Substitutions in a minibinder against an imm11 family protein

The target is an imm11 family protein from Cystobacterineae, or possibly one domain of it.

Target sequence: MLDPLEGMDRSYELLKGIPQSGRFPSTALFRMSANYPKDIGLTDSLANVNELLVASRRLKEFLEARKLPNLEYLAVSVLDHKGRVASNEYFLVHPIQPQDCLDLQASNPRYNKINPSLISRVDELVIDVSKITPGVGLFRLAGFGKPLIIHRELATEISQAGFVGPVFIELNRYGK

Starting binder sequence: GPDDDDDDDDKKQKRDLVIFSSFRAEVLRRIPEDQAPKFFKALREIDDNDDNDEDNEKFQRKKKQLFQKFRK

Predicted starting complex, target first:
Amino acid sequence: MLDPLEGMDRSYELLKGIPQSGRFPSTALFRMSANYPKDIGLTDSLANVNELLVASRRLKEFLEARKLPNLEYLAVSVLDHKGRVASNEYFLVHPIQPQDCLDLQASNPRYNKINPSLISRVDELVIDVSKITPGVGLFRLAGFGKPLIIHRELATEISQAGFVGPVFIELNRYGK
Amino acid sequence: GPDDDDDDDDKKQKRDLVIFSSFRAEVLRRIPEDQAPKFFKALREIDDNDDNDEDNEKFQRKKKQLFQKFRK
């Protein structure tokens, strides 16, 4: 489990799918959690409290080969809990073009009271697949960027390629 | 069952998508099972107040602190 992303101002832009290529800071890093000092393993997908996709170079290159139109690959450093560089071979896989495909009626959303354009939670995660832009296979939802959505075919290919660390959860299990 | 054809079309569309998340599995691996309901309740409260605007780092630090609390 990685601690929060460091070295980036306005990190909230990542869950909003705001483009970062060409302006992403070279100082961006994740630290391995001091809560688990013996857990030093580096997998192909590193869990983190930001709930971002932090992929090994191998997984990043696998996704690049698929030519998905809406992905940016942002270099990050991974430090151990003592502040030493554990790896520079990791990338934040950053979907842009958030998809306006949440079924609002079926999902029964709760809205942020300060910013009512933002959804704070849903009772069910229900997506209208007909509203997804063709060719978009890995994306965030407009106004509700926390869950990272992927087409099952692509998830199956990742699993069959033998990557360690990626986990795929059914939509009806979200928040449960 | 009977009438699976109509239900199969709806299930196929719902089965086309999954969530890519290493986070939940890692939480369940690290947080004691009897503490997990309290952890997820507290996590949901942090997420409910997170407006994804300029204070986002504050909410991420709260998530880190939540792991420290339940580690005890």

All structures and changes in binding reported here are computed predictions, not measurements.

Round 1 tests K63N in the binder's fourth helix, where K63 touches target V49, forms a salt bridge with E51 and lies near K146. The predicted verdict is detrimental. N63 retains only the V49 contact, suggesting that a short, neutral amide cannot replace the lysine's pairing with E51.

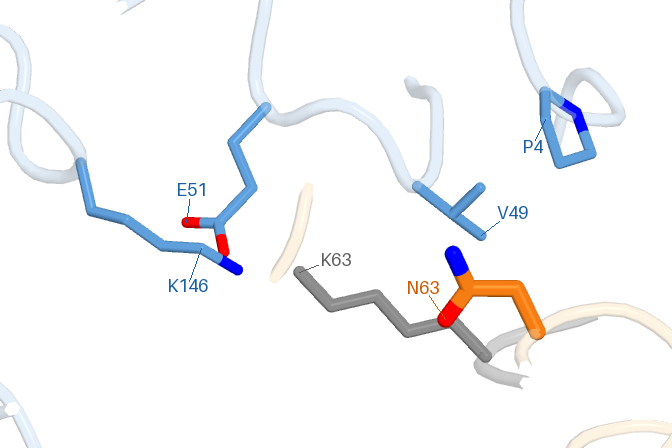
K63N with target V49, E51 and K146; close-ups show the old side chain in gray, the new one in orange and target residues in blue. The close-ups each come from a single predicted structure, whose polar contacts are dashed; some don't hold up in repeat predictions, and the text doesn't count them.

Round 2 makes N52T in a binder loop, where N52 has a hydrogen bond to target K16 involving the backbone. Against the target, the variant is predicted to perform on par with the running best, still the starting design. T52 lacks that bond and only grazes target Y12, so the bond appears dispensable.

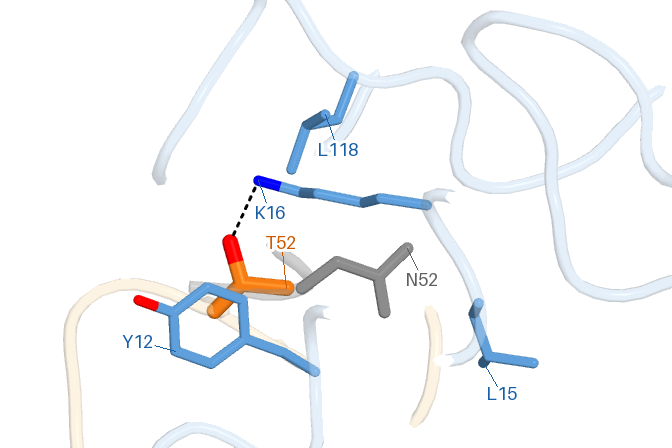
N52T with target Y12 and K16.

In round 3, E54Q removes a charge from the same loop, where E54 rests against target Y12. Compared with the running best, the variant ranks about equally for predicted binding. Q54 makes no lasting target contact, which implies that the Y12 contact adds little. None of these substitutions is kept.

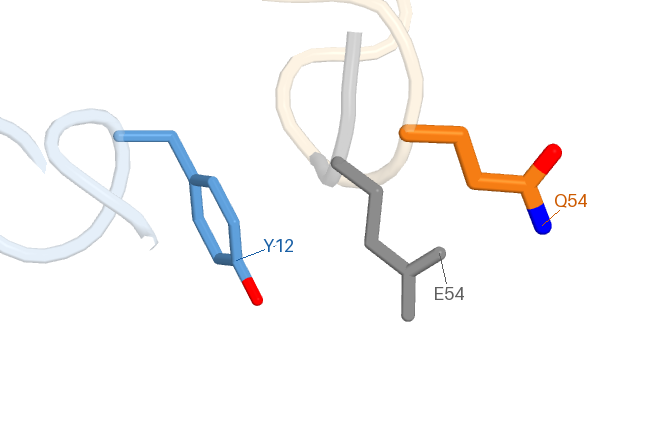
E54Q with target Y12.

Round 4 introduces L17F in the binder's strand. L17 sits in a largely hydrophobic pocket of target I127, V129, I132, F139, I149, H151 and L171. The substitution is predicted to leave the binder better able to bind. F17 gains I150, loses L171 and retains the other contacts, and its larger aromatic ring probably fills the pocket more completely. The L17F variant becomes the running best.

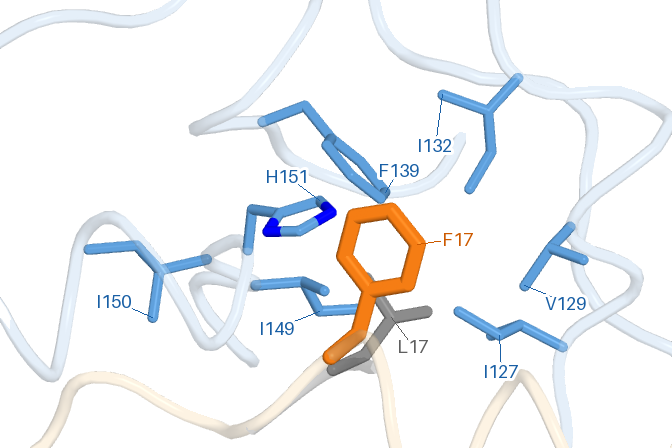
L17F with target I127, V129, I132, F139, I149, I150 and H151.

Round 5 reverses a charge with R71E, near the end of the fourth helix, where R71 lies against target N35 and Y36. The predicted effect on binding is detrimental. E71 touches Y36 and hydrogen-bonds to it, but loses N35. The new bond apparently does not make up for the arginine's reach or charge, and R71 stays.

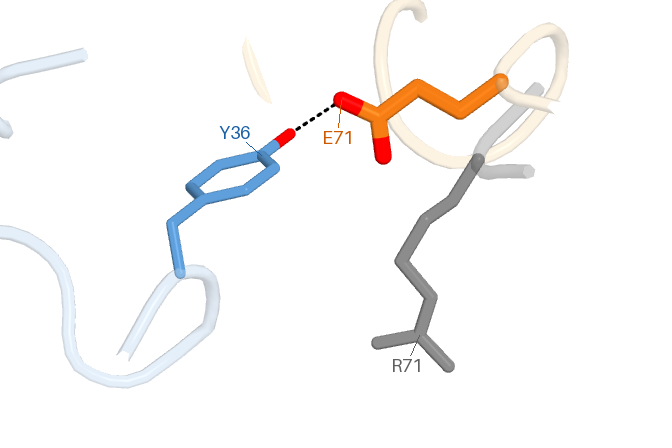
R71E with target Y36, the old binder laid onto the new pose.

Round 6 tries F17V at the strand position that contacts target I127, V129, I132, F139 and I149 through H151. Carrying it, the binder forms a weaker predicted interaction than the running best. V17 picks up L171 but no longer reaches I132 or F139. Together with round 4, this suggests that the pocket rewards bulk as well as hydrophobicity. F17 is retained.

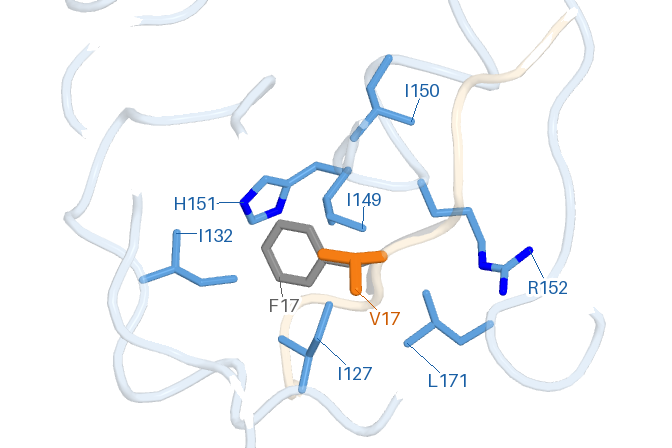
F17V with target I127, I132, I149, I150, H151 and L171.

Round 7 tests F23S in the binder's second helix, where F23 lies against target M1, N48 and E51. The predicted verdict is strongly detrimental, and the substitution is dropped. S23 loses M1 and only brushes A47, N48 and E51. A small polar side chain probably leaves bare the surface that the ring covered.

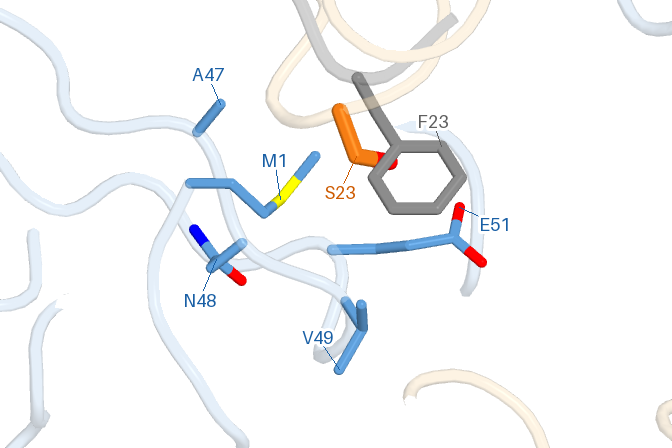
F23S with target M1, A47, N48, V49 and E51.

In round 8, R30A shortens a residue of the same helix that touches target M1 and Y36 and forms a salt bridge with D39. In the prediction, the variant performs on par with the running best and is not adopted. A30 has no persistent target contact. The arginine's interactions seem to bring little net benefit, perhaps because exposed charges are similarly well served by water.

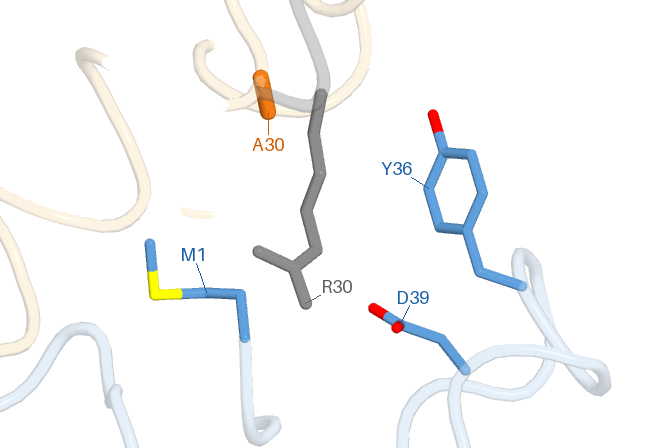
R30A with target M1, Y36 and D39.

Round 9 makes D47E in the binder's third helix. D47 forms a salt bridge with target K146 but also lies near the like charge of target E51. The variant ranks about level with the running best for predicted binding, so D47 stays. E47 retains both charge interactions, rests against K146 and adds a backbone-mediated hydrogen bond to target N112. The extra length apparently leaves the balance of attraction and repulsion intact.

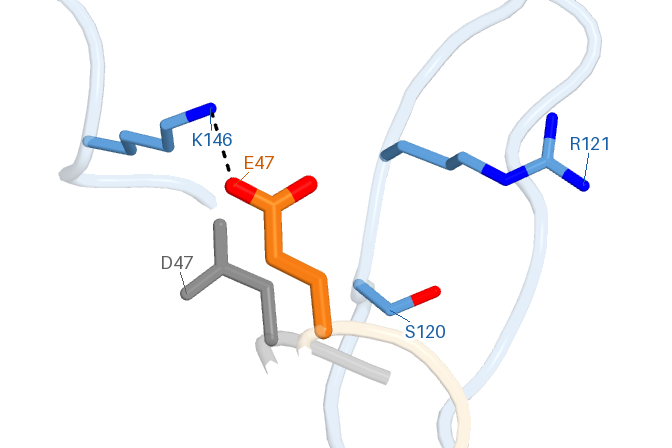
D47E with target S120, R121 and K146.

Round 10 introduces R30K at the binder position contacting target M1, Y36 and D39. The binder is expected to remain about as able to bind, and the substitution is not kept. K30 preserves the D39 salt bridge and loses the other contacts. With arginine, lysine and alanine all comparable, this position appears tolerant.

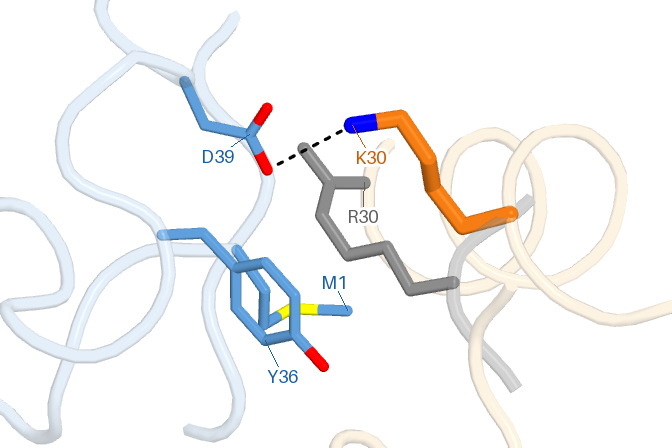
R30K with target M1, Y36 and D39.

Round 11 tests K64E in the fourth helix, where K64 lies against target D3 and P4 and forms a salt bridge with D3. The predicted effect is strongly detrimental. E64 loses these contacts and places a negative charge near D3. Turning attraction into repulsion is the likely cause, and K64 remains.

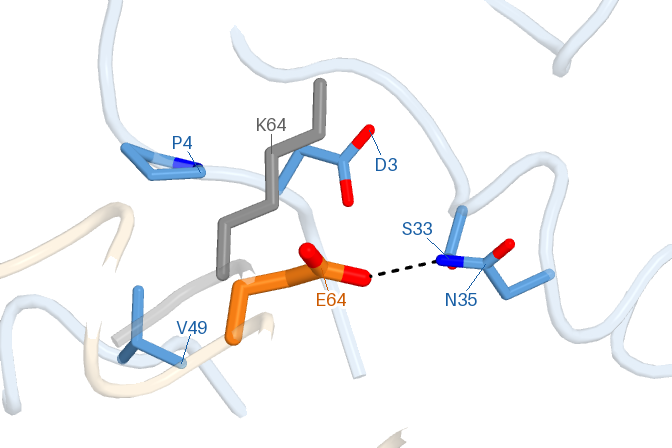
K64E with target D3, P4 and V49.

Round 12 replaces the same lysine, the partner of target D3 and P4, with a neutral amide through K64Q. The variant forms a weaker predicted interaction than the running best and is discarded. Q64 touches D3 and hydrogen-bonds to it, but lacks the salt bridge and the P4 contact. The penalty is smaller than for glutamate, consistent with a site that prefers positive to neutral, and neutral to negative.

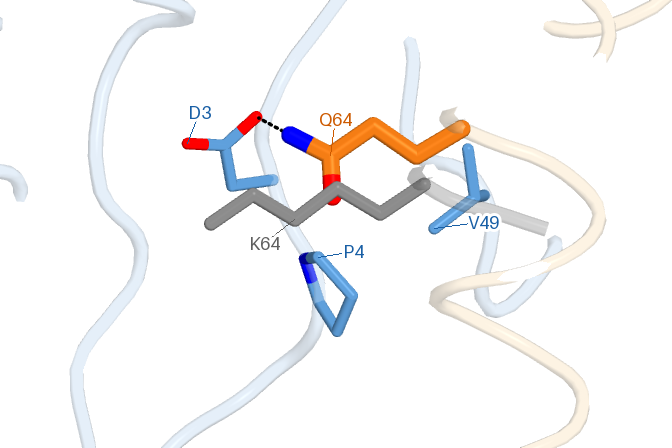
K64Q with target D3, P4 and V49.

Round 13 makes I19V in the binder's strand. I19 touches target L125, I169, L171 and Y174, and pairs with I169 through a hydrogen bond between the backbones. The predicted verdict is beneficial. V19 preserves the backbone pairing, but its side chain touches only Y174. The contacts do not explain the gain, although a smaller β-branched residue might let the strand settle more easily. The variant carrying L17F and I19V becomes the running best.

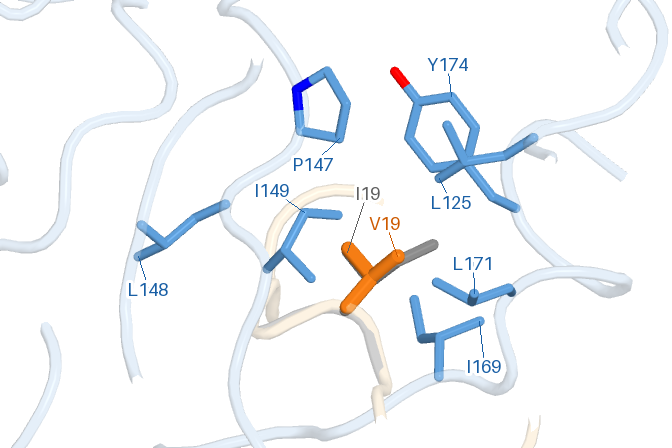
I19V with target L125, I169, L171 and Y174.

In round 14, D47R reverses the charge of the binder residue lying between target K146 and E51. Its predicted performance is on par with the running best, and it is not carried forward. R47 forms a salt bridge with E51, rests against the like-charged K146 and gains a backbone-mediated hydrogen bond to target N112. Either charge thus meets one attractive and one repulsive neighbor, which may explain why aspartate, glutamate and arginine fare alike.

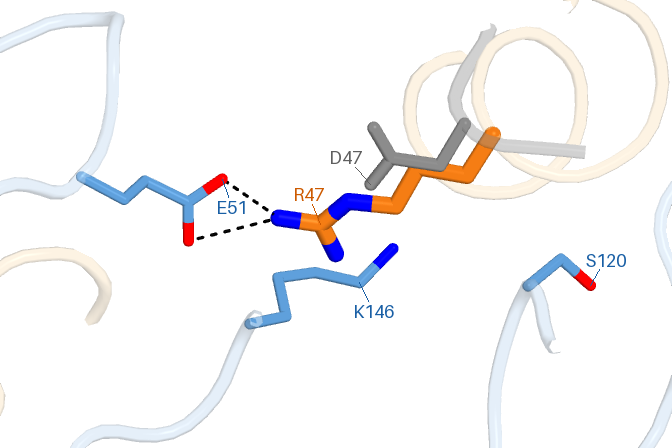
D47R with target E51, S120 and K146.

Round 15 tests D50Y in a binder loop, where D50 has a hydrogen bond to target N112 involving the backbone. For predicted binding, the variant ranks about equally with the running best, and D50 stays. Y50 keeps the bond and its ring finds no additional partner, so side-chain identity seems to matter little here.

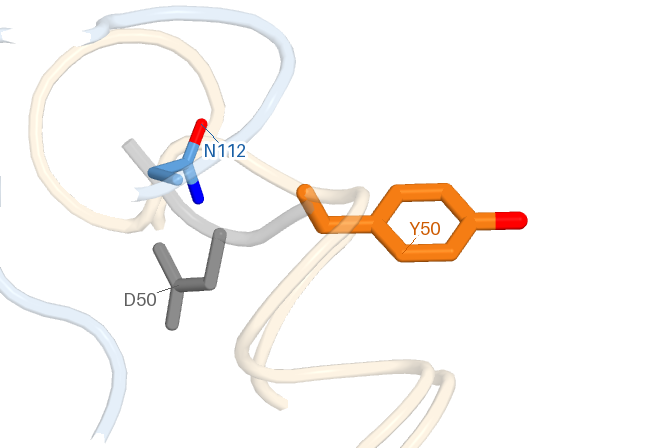
D50Y with target N112.

Round 16 introduces R71L in the fourth helix. In the running best, R71 touches target N35 and hydrogen-bonds to it. The substitution is predicted to leave the binder less able to bind, and is not kept. L71 still touches N35 but cannot form a side-chain hydrogen bond. Since glutamate also falls short, the site probably favors a long, positively charged hydrogen-bond donor.

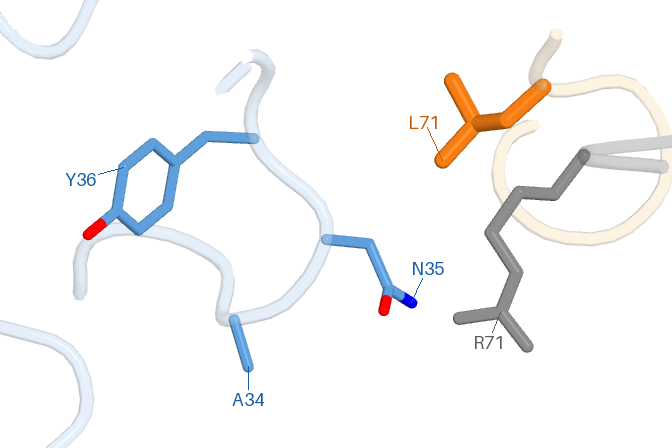
R71L with target A34, N35 and Y36.

The best design overall carries L17F and I19V. Its predicted binding is far better than that of the starting design, and its interface is modelled with confidence.

Final binder sequence: GPDDDDDDDDKKQKRDFVVFSSFRAEVLRRIPEDQAPKFFKALREIDDNDDNDEDNEKFQRKKKQLFQKFRK

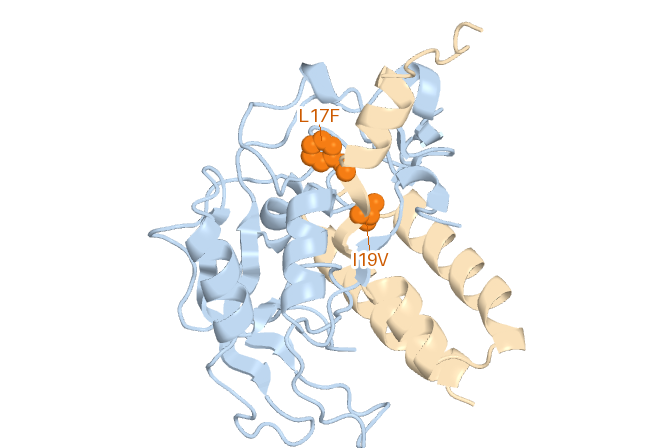
The final complex, with the target in pale blue, the binder in pale orange and the side chains that differ from the start as orange spheres.

For this target, the predictions favor a binder strand whose residues 18 to 21 pair through the backbone with target L148, I150, V167 and I169. Within that strand, position 17 does best with a large aromatic side chain in the pocket around target I132, F139 and I149, while position 19 prefers valine to isoleucine. Binder F20 also lies against a hydrophobic surface, including target L53, L148 and F168, but its contribution is untested.

In the helices, the predictions favor a bulky ring at binder position 23, against target M1 and E51, and long, positive side chains at 64 beside target D3, at 63 near target V49 and E51, and at 71 beside target N35. Binder positions 30, 47, 50, 52 and 54 tolerate the substitutions tried, so a salt bridge or hydrogen bond in a model does not by itself mark an important residue. The changes to avoid are a small side chain at 17 and loss of the positive residues at 63, 64 or 71. The largest predicted losses come from serine at 23 and a negative charge at 64.